# Mutating a minibinder against a wasp phosphohistidine phosphatase-like protein

The starting design was a 91-residue minibinder that laid its first helix across the target, with the second helix contributing from the side. The target was the 14 kDa phosphohistidine phosphatase-like protein, isoform X1, from Vespidae (possibly just one domain of it). All structures and binding effects here are model predictions, and experiments might show otherwise.

Target sequence: MILKVSKCIFQLYVNRPLQLSVPINSQWFSTKMSKYLSEVPEVDIDGKGVFKYMLLNIHDKATDDYKPVVRGYLSAAWHDDVFEQTKEQVKKYSDLEVKSLGGGRIQHDPEIKSIRVYGYSQGYGQADHSLAVDLLKTKYPDYDITWTNDGY

Starting binder: VPPPPLTPEDDDNEDFIRYVLRIIREFRQSRRAGASPASHREHRRKLRDALKRMRRRLARLARQPNPTPRNRQLAAELERLKRELERLVSQ

Predicted starting complex, target first:
């Protein structure tokens, strides 16, 4: 779904002016949004367990486009590990930059189709968990997904 | 038998230390690359915020009546990072 990124709920939260150097019809405009951001998944989390997560904004410096993403891995001992792993994921796209929107924890229980989002990062601060949940629902539409600002 | 898990407080301090190390690294990289004035101001803001938070953490640790060897080690690392932050902010 090429146009899925342009209708991300995050766009309602972050206002960005569009700068077009060449007149483009609606079809061309849709395909000229950052092609590299379209290849970055909105959600990439481990399939089961309790792990640190971050809400991140992937910035394409060439187009000035942003894509909010959720990342969380059992292998991450610290929130900075999640940040670093995301930088490695996008390193092949020379114009992509990773910016933090905060962190927390995810409890992913696939056997009961449940995801819980909570807590915060001591360094990076607390993510907007409601935004993280909105993103998670795009990948797990049949899950019971809830959040709280409590916990660690 | 695996080692015992870190306490929540130990985990919190290490998570913060890793963040501080990254913002220091980013600040140094930004200076070498000749970052925009706006980018440089943002990196300095992060350093100042981290320094304020570091001072608060050290004050809490200093009030512990019977610090463990691990608490003393963490406090020493935080103190070293505080001094580095002070140097960088004053530049």

On binder helix 1, Asp11 paired with target Lys52 and Arg105, Asp15 hydrogen-bonded to target His79 and Ser121, and Arg22 paired with target Asp80 and Glu84. From helix 2, Arg53 and Arg57 reached the target loop around Gln122.

A script chose the binder mutations. Each candidate was built on and compared with the best design so far, called the reference.

## 1. Asp12→Ser

The predicted interaction with the target suffered badly. Binder Asp12, on helix 1, had hydrogen-bonded to target Gln122 and Tyr152. Serine only rested against Gln122, and the binder adopted a different pose, suggesting that the aspartate helped position the helix in this background.

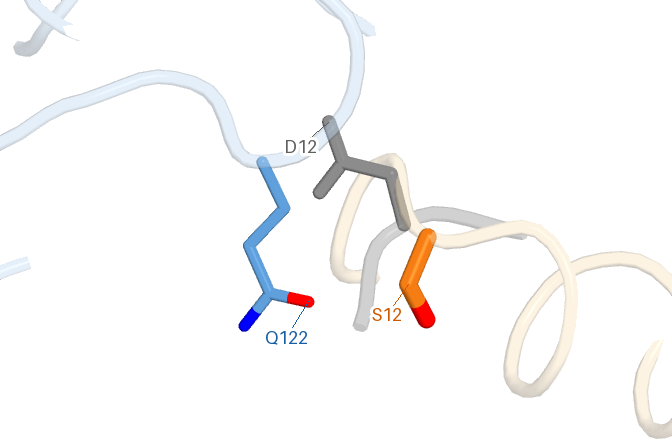
Asp12→Ser near target Gln122, with the old binder laid onto the new pose; old side chains are gray, new ones orange and target residues blue. Dashes in these pictures mark polar contacts in a single prediction; the description keeps to bonds found in a majority of the models.

## 2. Asp11→Leu/Phe16→Gln/Tyr19→Asn

Against the reference, this candidate was at a large predicted disadvantage, and it could not be placed reliably. Leucine could not form binder Asp11's salt bridges to target Lys52 and Arg105. The other mutations removed rings that had covered target Gln122, Gly123 and Tyr124. Any of these losses could have mattered.

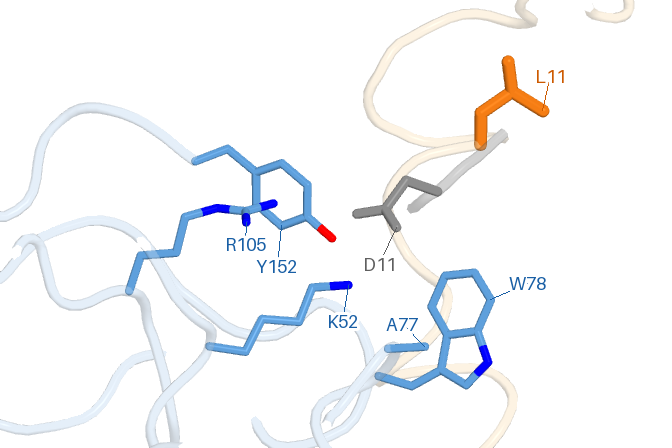
Asp11→Leu, overlaid on the earlier pose, near target Lys52, Arg105 and Tyr152.

## 3. Asp11→Glu

With glutamate, modelled binding came out about equal to the reference. The longer acid kept the salt bridge to target Arg105 and leaned on target Trp78, but gave up the bonds to target Lys52 and Tyr152. The exchange apparently balanced out, and Asp11 stayed.

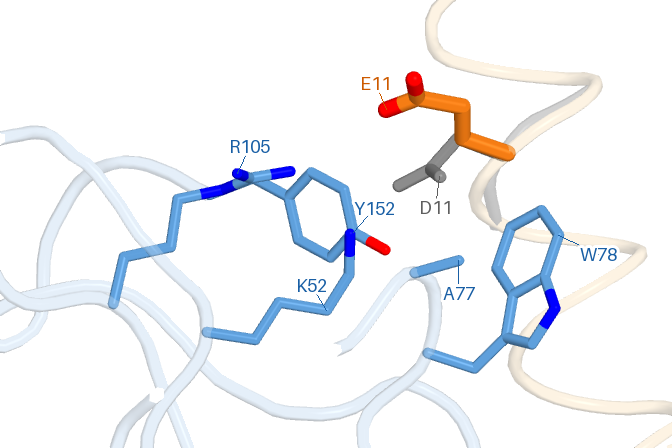
Asp11→Glu among target Lys52, Trp78, Arg105 and Tyr152.

## 4. Arg53→Glu

The computed interaction suffered severely, leaving no dependable pose. Binder Arg53 had hydrogen-bonded to the backbone of target Gln122 and Gly123. Glutamate cannot donate such bonds, and it may also have been repelled by binder Asp12, which contacted the same loop.

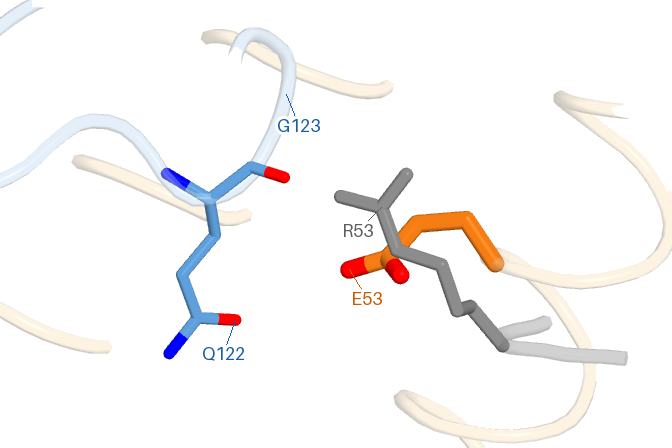
Arg53→Glu beside target Gln122 and Gly123.

## 5. Glu14→Asp/Phe16→Arg/Arg53→Glu

The reference had a wide advantage in predicted binding, and this candidate's placement was uncertain. The mutations shortened a side chain lying on target Trp78, replaced a ring on target Gln122 with a charge, and again removed the arginine's backbone bonds. Arg53→Glu had been as damaging alone, so little could be learned about the other two.

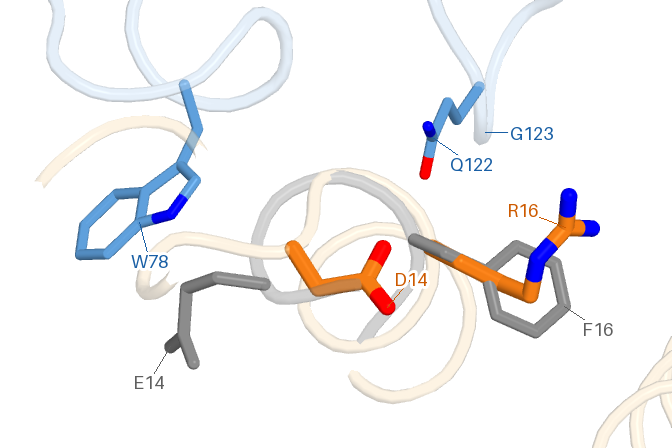
Phe16→Arg and Glu14→Asp with target Trp78, Gln122 and Gly123.

## 6. Glu14→Val/Tyr19→Val/Arg53→His

Binding was predicted to be far weaker, with no trustworthy pose. Valine offered less reach toward target Trp78 at position 14, and toward target Gly123 and Tyr124 at position 19. It also suits helices poorly. Histidine may have been too short for arginine's backbone bonds, though the effects could not be separated.

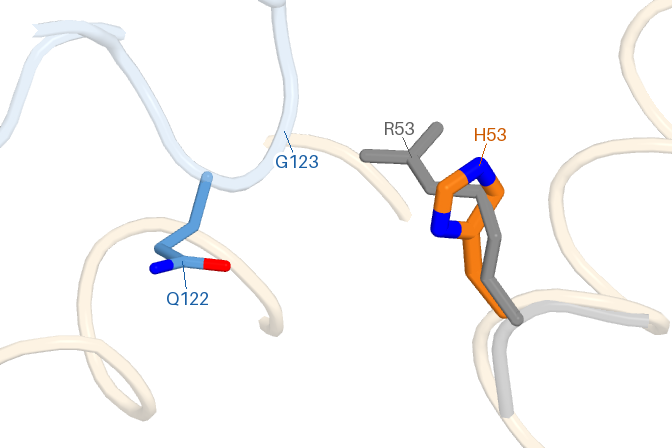
Arg53→His, overlaid on the earlier pose, near target Gln122 and Gly123.

## 7. Glu26→Gln

The predicted interaction was essentially unaffected. Binder position 26, farther along helix 1, only grazed target Phe83 with either side chain. Its charge seemed unimportant, and Glu26 was retained.

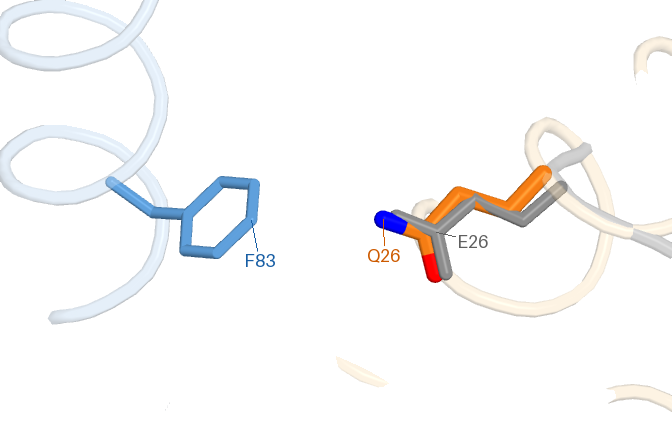
Glu26→Gln next to target Phe83.

## 8. Glu26→Ile

The computed advantage went to the reference. Isoleucine made no lasting contact with target Phe83 or any other target residue. Binder Arg57 settled against target Gln122, but hydrogen bonds were lost from binder Asp12 to target Tyr152 and from binder Asp15 to the Gln122 backbone. The branched side chain may have shifted the helix.

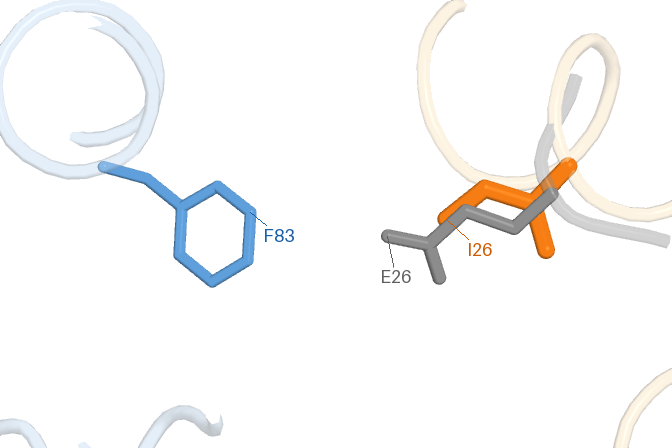
Glu26→Ile next to target Phe83.

## 9. Glu14→Gln

Predicted binding came out stronger, and this candidate became the reference. Glutamine lay against target Trp78 as glutamate had, while binder Asp15 gained contact with target Gln122. A neutral amide may sit more comfortably on an aromatic ring, particularly among the acids of this helix, although the contacts changed little.

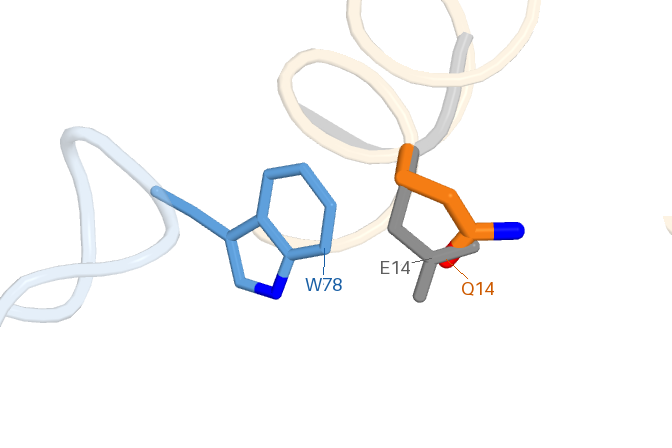
Glu14→Gln against target Trp78.

## 10. Asp12→Ser

On the Gln14 background, the modelled interaction suffered heavily. Binder Asp12 had rested against target Gln122 and Tyr152. Serine hydrogen-bonded to Gln122 but lost Tyr152, and binder Asp15 lost its new contact with Gln122. The added hydrogen bond apparently did not compensate.

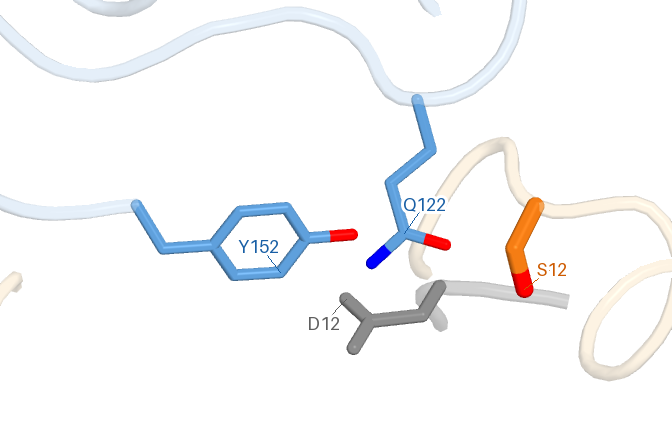
Asp12→Ser with target Gln122 and Tyr152.

## 11. Asp12→Ser/Arg53→Glu/Arg57→Leu

The predicted advantage went to the candidate, which became the reference with all three mutations. Binder Ser12 hydrogen-bonded to target Gln122, stayed against target Tyr152 and made a backbone hydrogen bond with it. Binder Glu53 bonded to Gln122 in place of arginine's backbone bonds, while Leu57 gave up a hydrogen bond and merely brushed that residue.

Elsewhere, binder Asp11 gained contact with target Tyr152 and binder Phe16 with target Gly123, while binder Asp15 lost its hold on Gln122.

Ser12 and Glu53 had each been very unfavorable alone. Plausibly the three positions acted as one charge network, so removing Asp12 made room for an acid at 53 and left the arginines less useful. Leu57 was never tested alone, and no single mutation could take the credit.

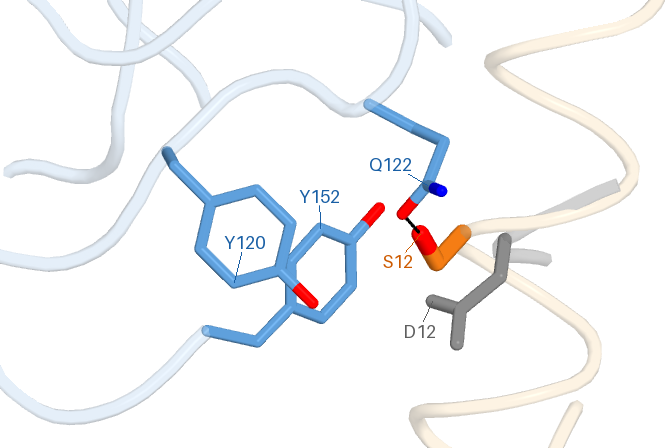
Asp12→Ser with target Tyr120, Gln122 and Tyr152.

## 12. Leu6→Tyr/Ser12→Phe/Leu57→Ser

Modelled binding came out much weaker. In the binder's opening loop, Tyr6 only skimmed target Trp78, where leucine had nestled. Phe12 touched target Tyr120, Gln122 and Tyr152 but lost serine's hydrogen bonds, and binder Asp11 came away from Tyr152, perhaps crowded out by the ring.

Binder Ser57 did bond to target Gln122, and binder Asp15 and Arg22 gained contact with target Lys52 and Glu84, respectively, but these gains were evidently insufficient.

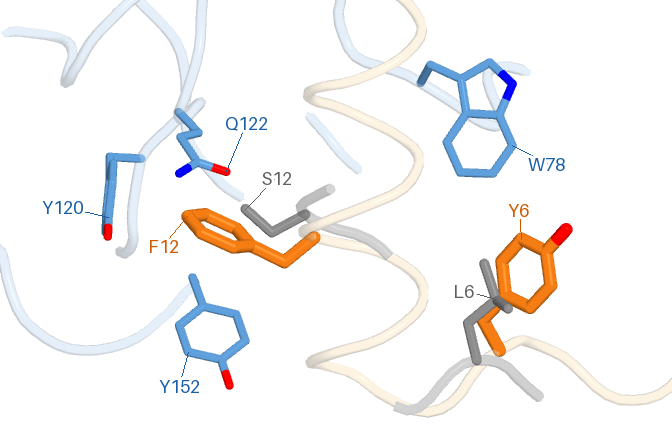
Ser12→Phe and Leu6→Tyr with target Trp78, Tyr120, Gln122 and Tyr152.

## 13. Ser12→Met/Phe16→Gln/Arg18→Phe

The predicted interaction suffered. Like phenylalanine, Met12 reached target Tyr120 but lacked serine's hydrogen bonds. Gln16 kept target Gln122 and lost Gly123, while Phe18 lay on target Trp78 as arginine had. Binder Asp11 also lost its salt bridge to target Arg105, and binder Glu53 its bond to Gln122. Bulk at position 12 may have disturbed this network, though it was not tested alone.

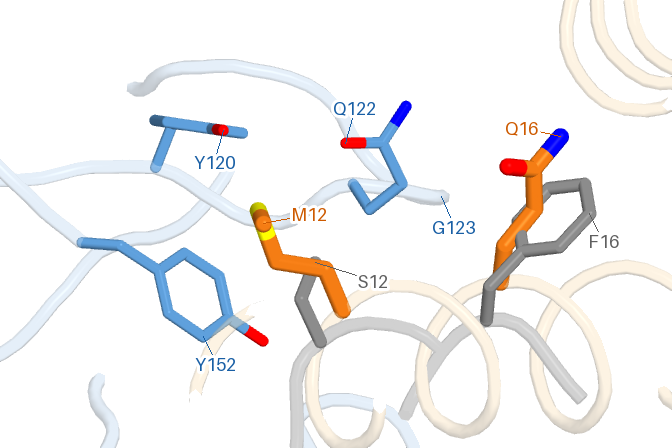
Ser12→Met and Phe16→Gln with target Tyr120, Gln122, Gly123 and Tyr152.

## 14. Glu9→Gln/Asp15→Leu/Arg18→Asp

The reference led by a wide predicted margin, and no reliable pose emerged. Binder Glu9 had made no lasting target contact, whereas Arg18 had lain on target Trp78. The likeliest cause was Leu15, which could not reproduce aspartate's hydrogen bonds to target Ser121 and to the side chain and backbone of target His79.

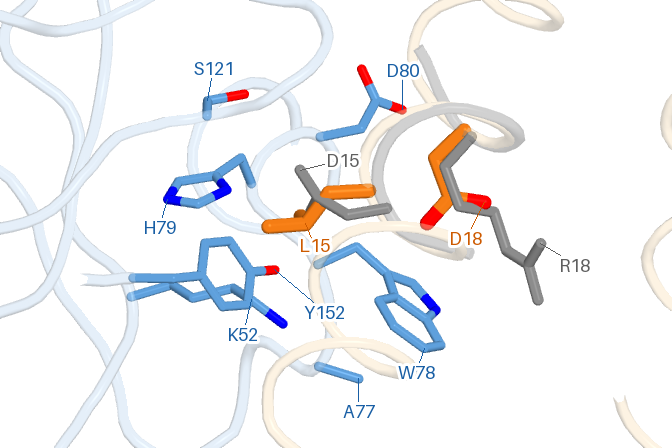
Asp15→Leu and Arg18→Asp, overlaid on the earlier pose, near target Trp78, His79 and Ser121.

## 15. Asp15→His/Phe16→Tyr/Arg22→Val

Computed binding came out far weaker, again without a convincing pose. Histidine put a bulky ring in binder Asp15's polar site, and Tyr16 added a hydroxyl near target Gln122 and Gly123. Valine could supply neither binder Arg22's salt bridges to target Asp80 and Glu84 nor its hydrogen bond to target Tyr124. Either polar loss might have been enough.

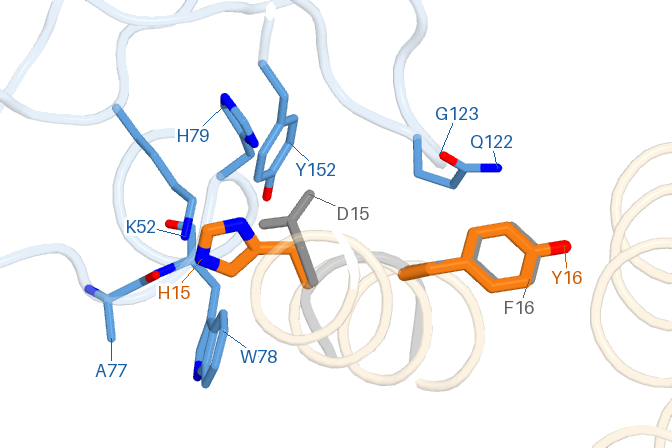
Asp15→His and Phe16→Tyr, overlaid on the earlier pose, near target His79, Gln122 and Gly123.

## The final design and what the target wants

The best design was candidate 11, carrying Asp12→Ser/Glu14→Gln/Arg53→Glu/Arg57→Leu. It had a confidently modelled interface and was predicted to bind far better than the start.

Final binder: VPPPPLTPEDDSNQDFIRYVLRIIREFRQSRRAGASPASHREHRRKLRDALKEMRRLLARLARQPNPTPRNRQLAAELERLKRELERLVSQ

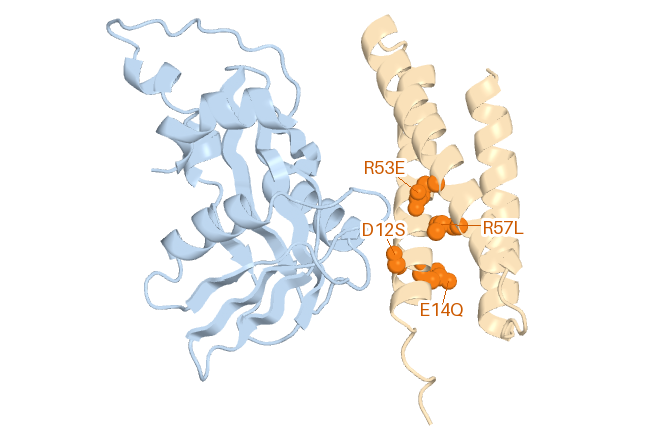
The final complex, with the target pale blue, the binder pale orange and side chains that differ from the start as orange spheres.

The predictions favored polar anchors along binder helix 1: an acid at 11 for target Lys52 and Arg105, aspartate at 15 for target His79 and Ser121, and arginine at 22 for target Asp80 and Glu84, despite the nearby target Lys87. Binder Leu6, Arg18 and preferably a neutral Gln14 covered target Trp78, while binder Phe16 and Tyr19 covered the target's Gln122–Tyr124 loop. Support for most of these came from contacts and combined mutations.

Around target Gln122 and Tyr152, the predictions favored binder Ser12, Glu53 and Leu57 as a set. They argued against introducing Ser12 or Glu53 alone, against isoleucine at 26 and, less directly, against bulky residues at 12 or stripping the anchors of their charge.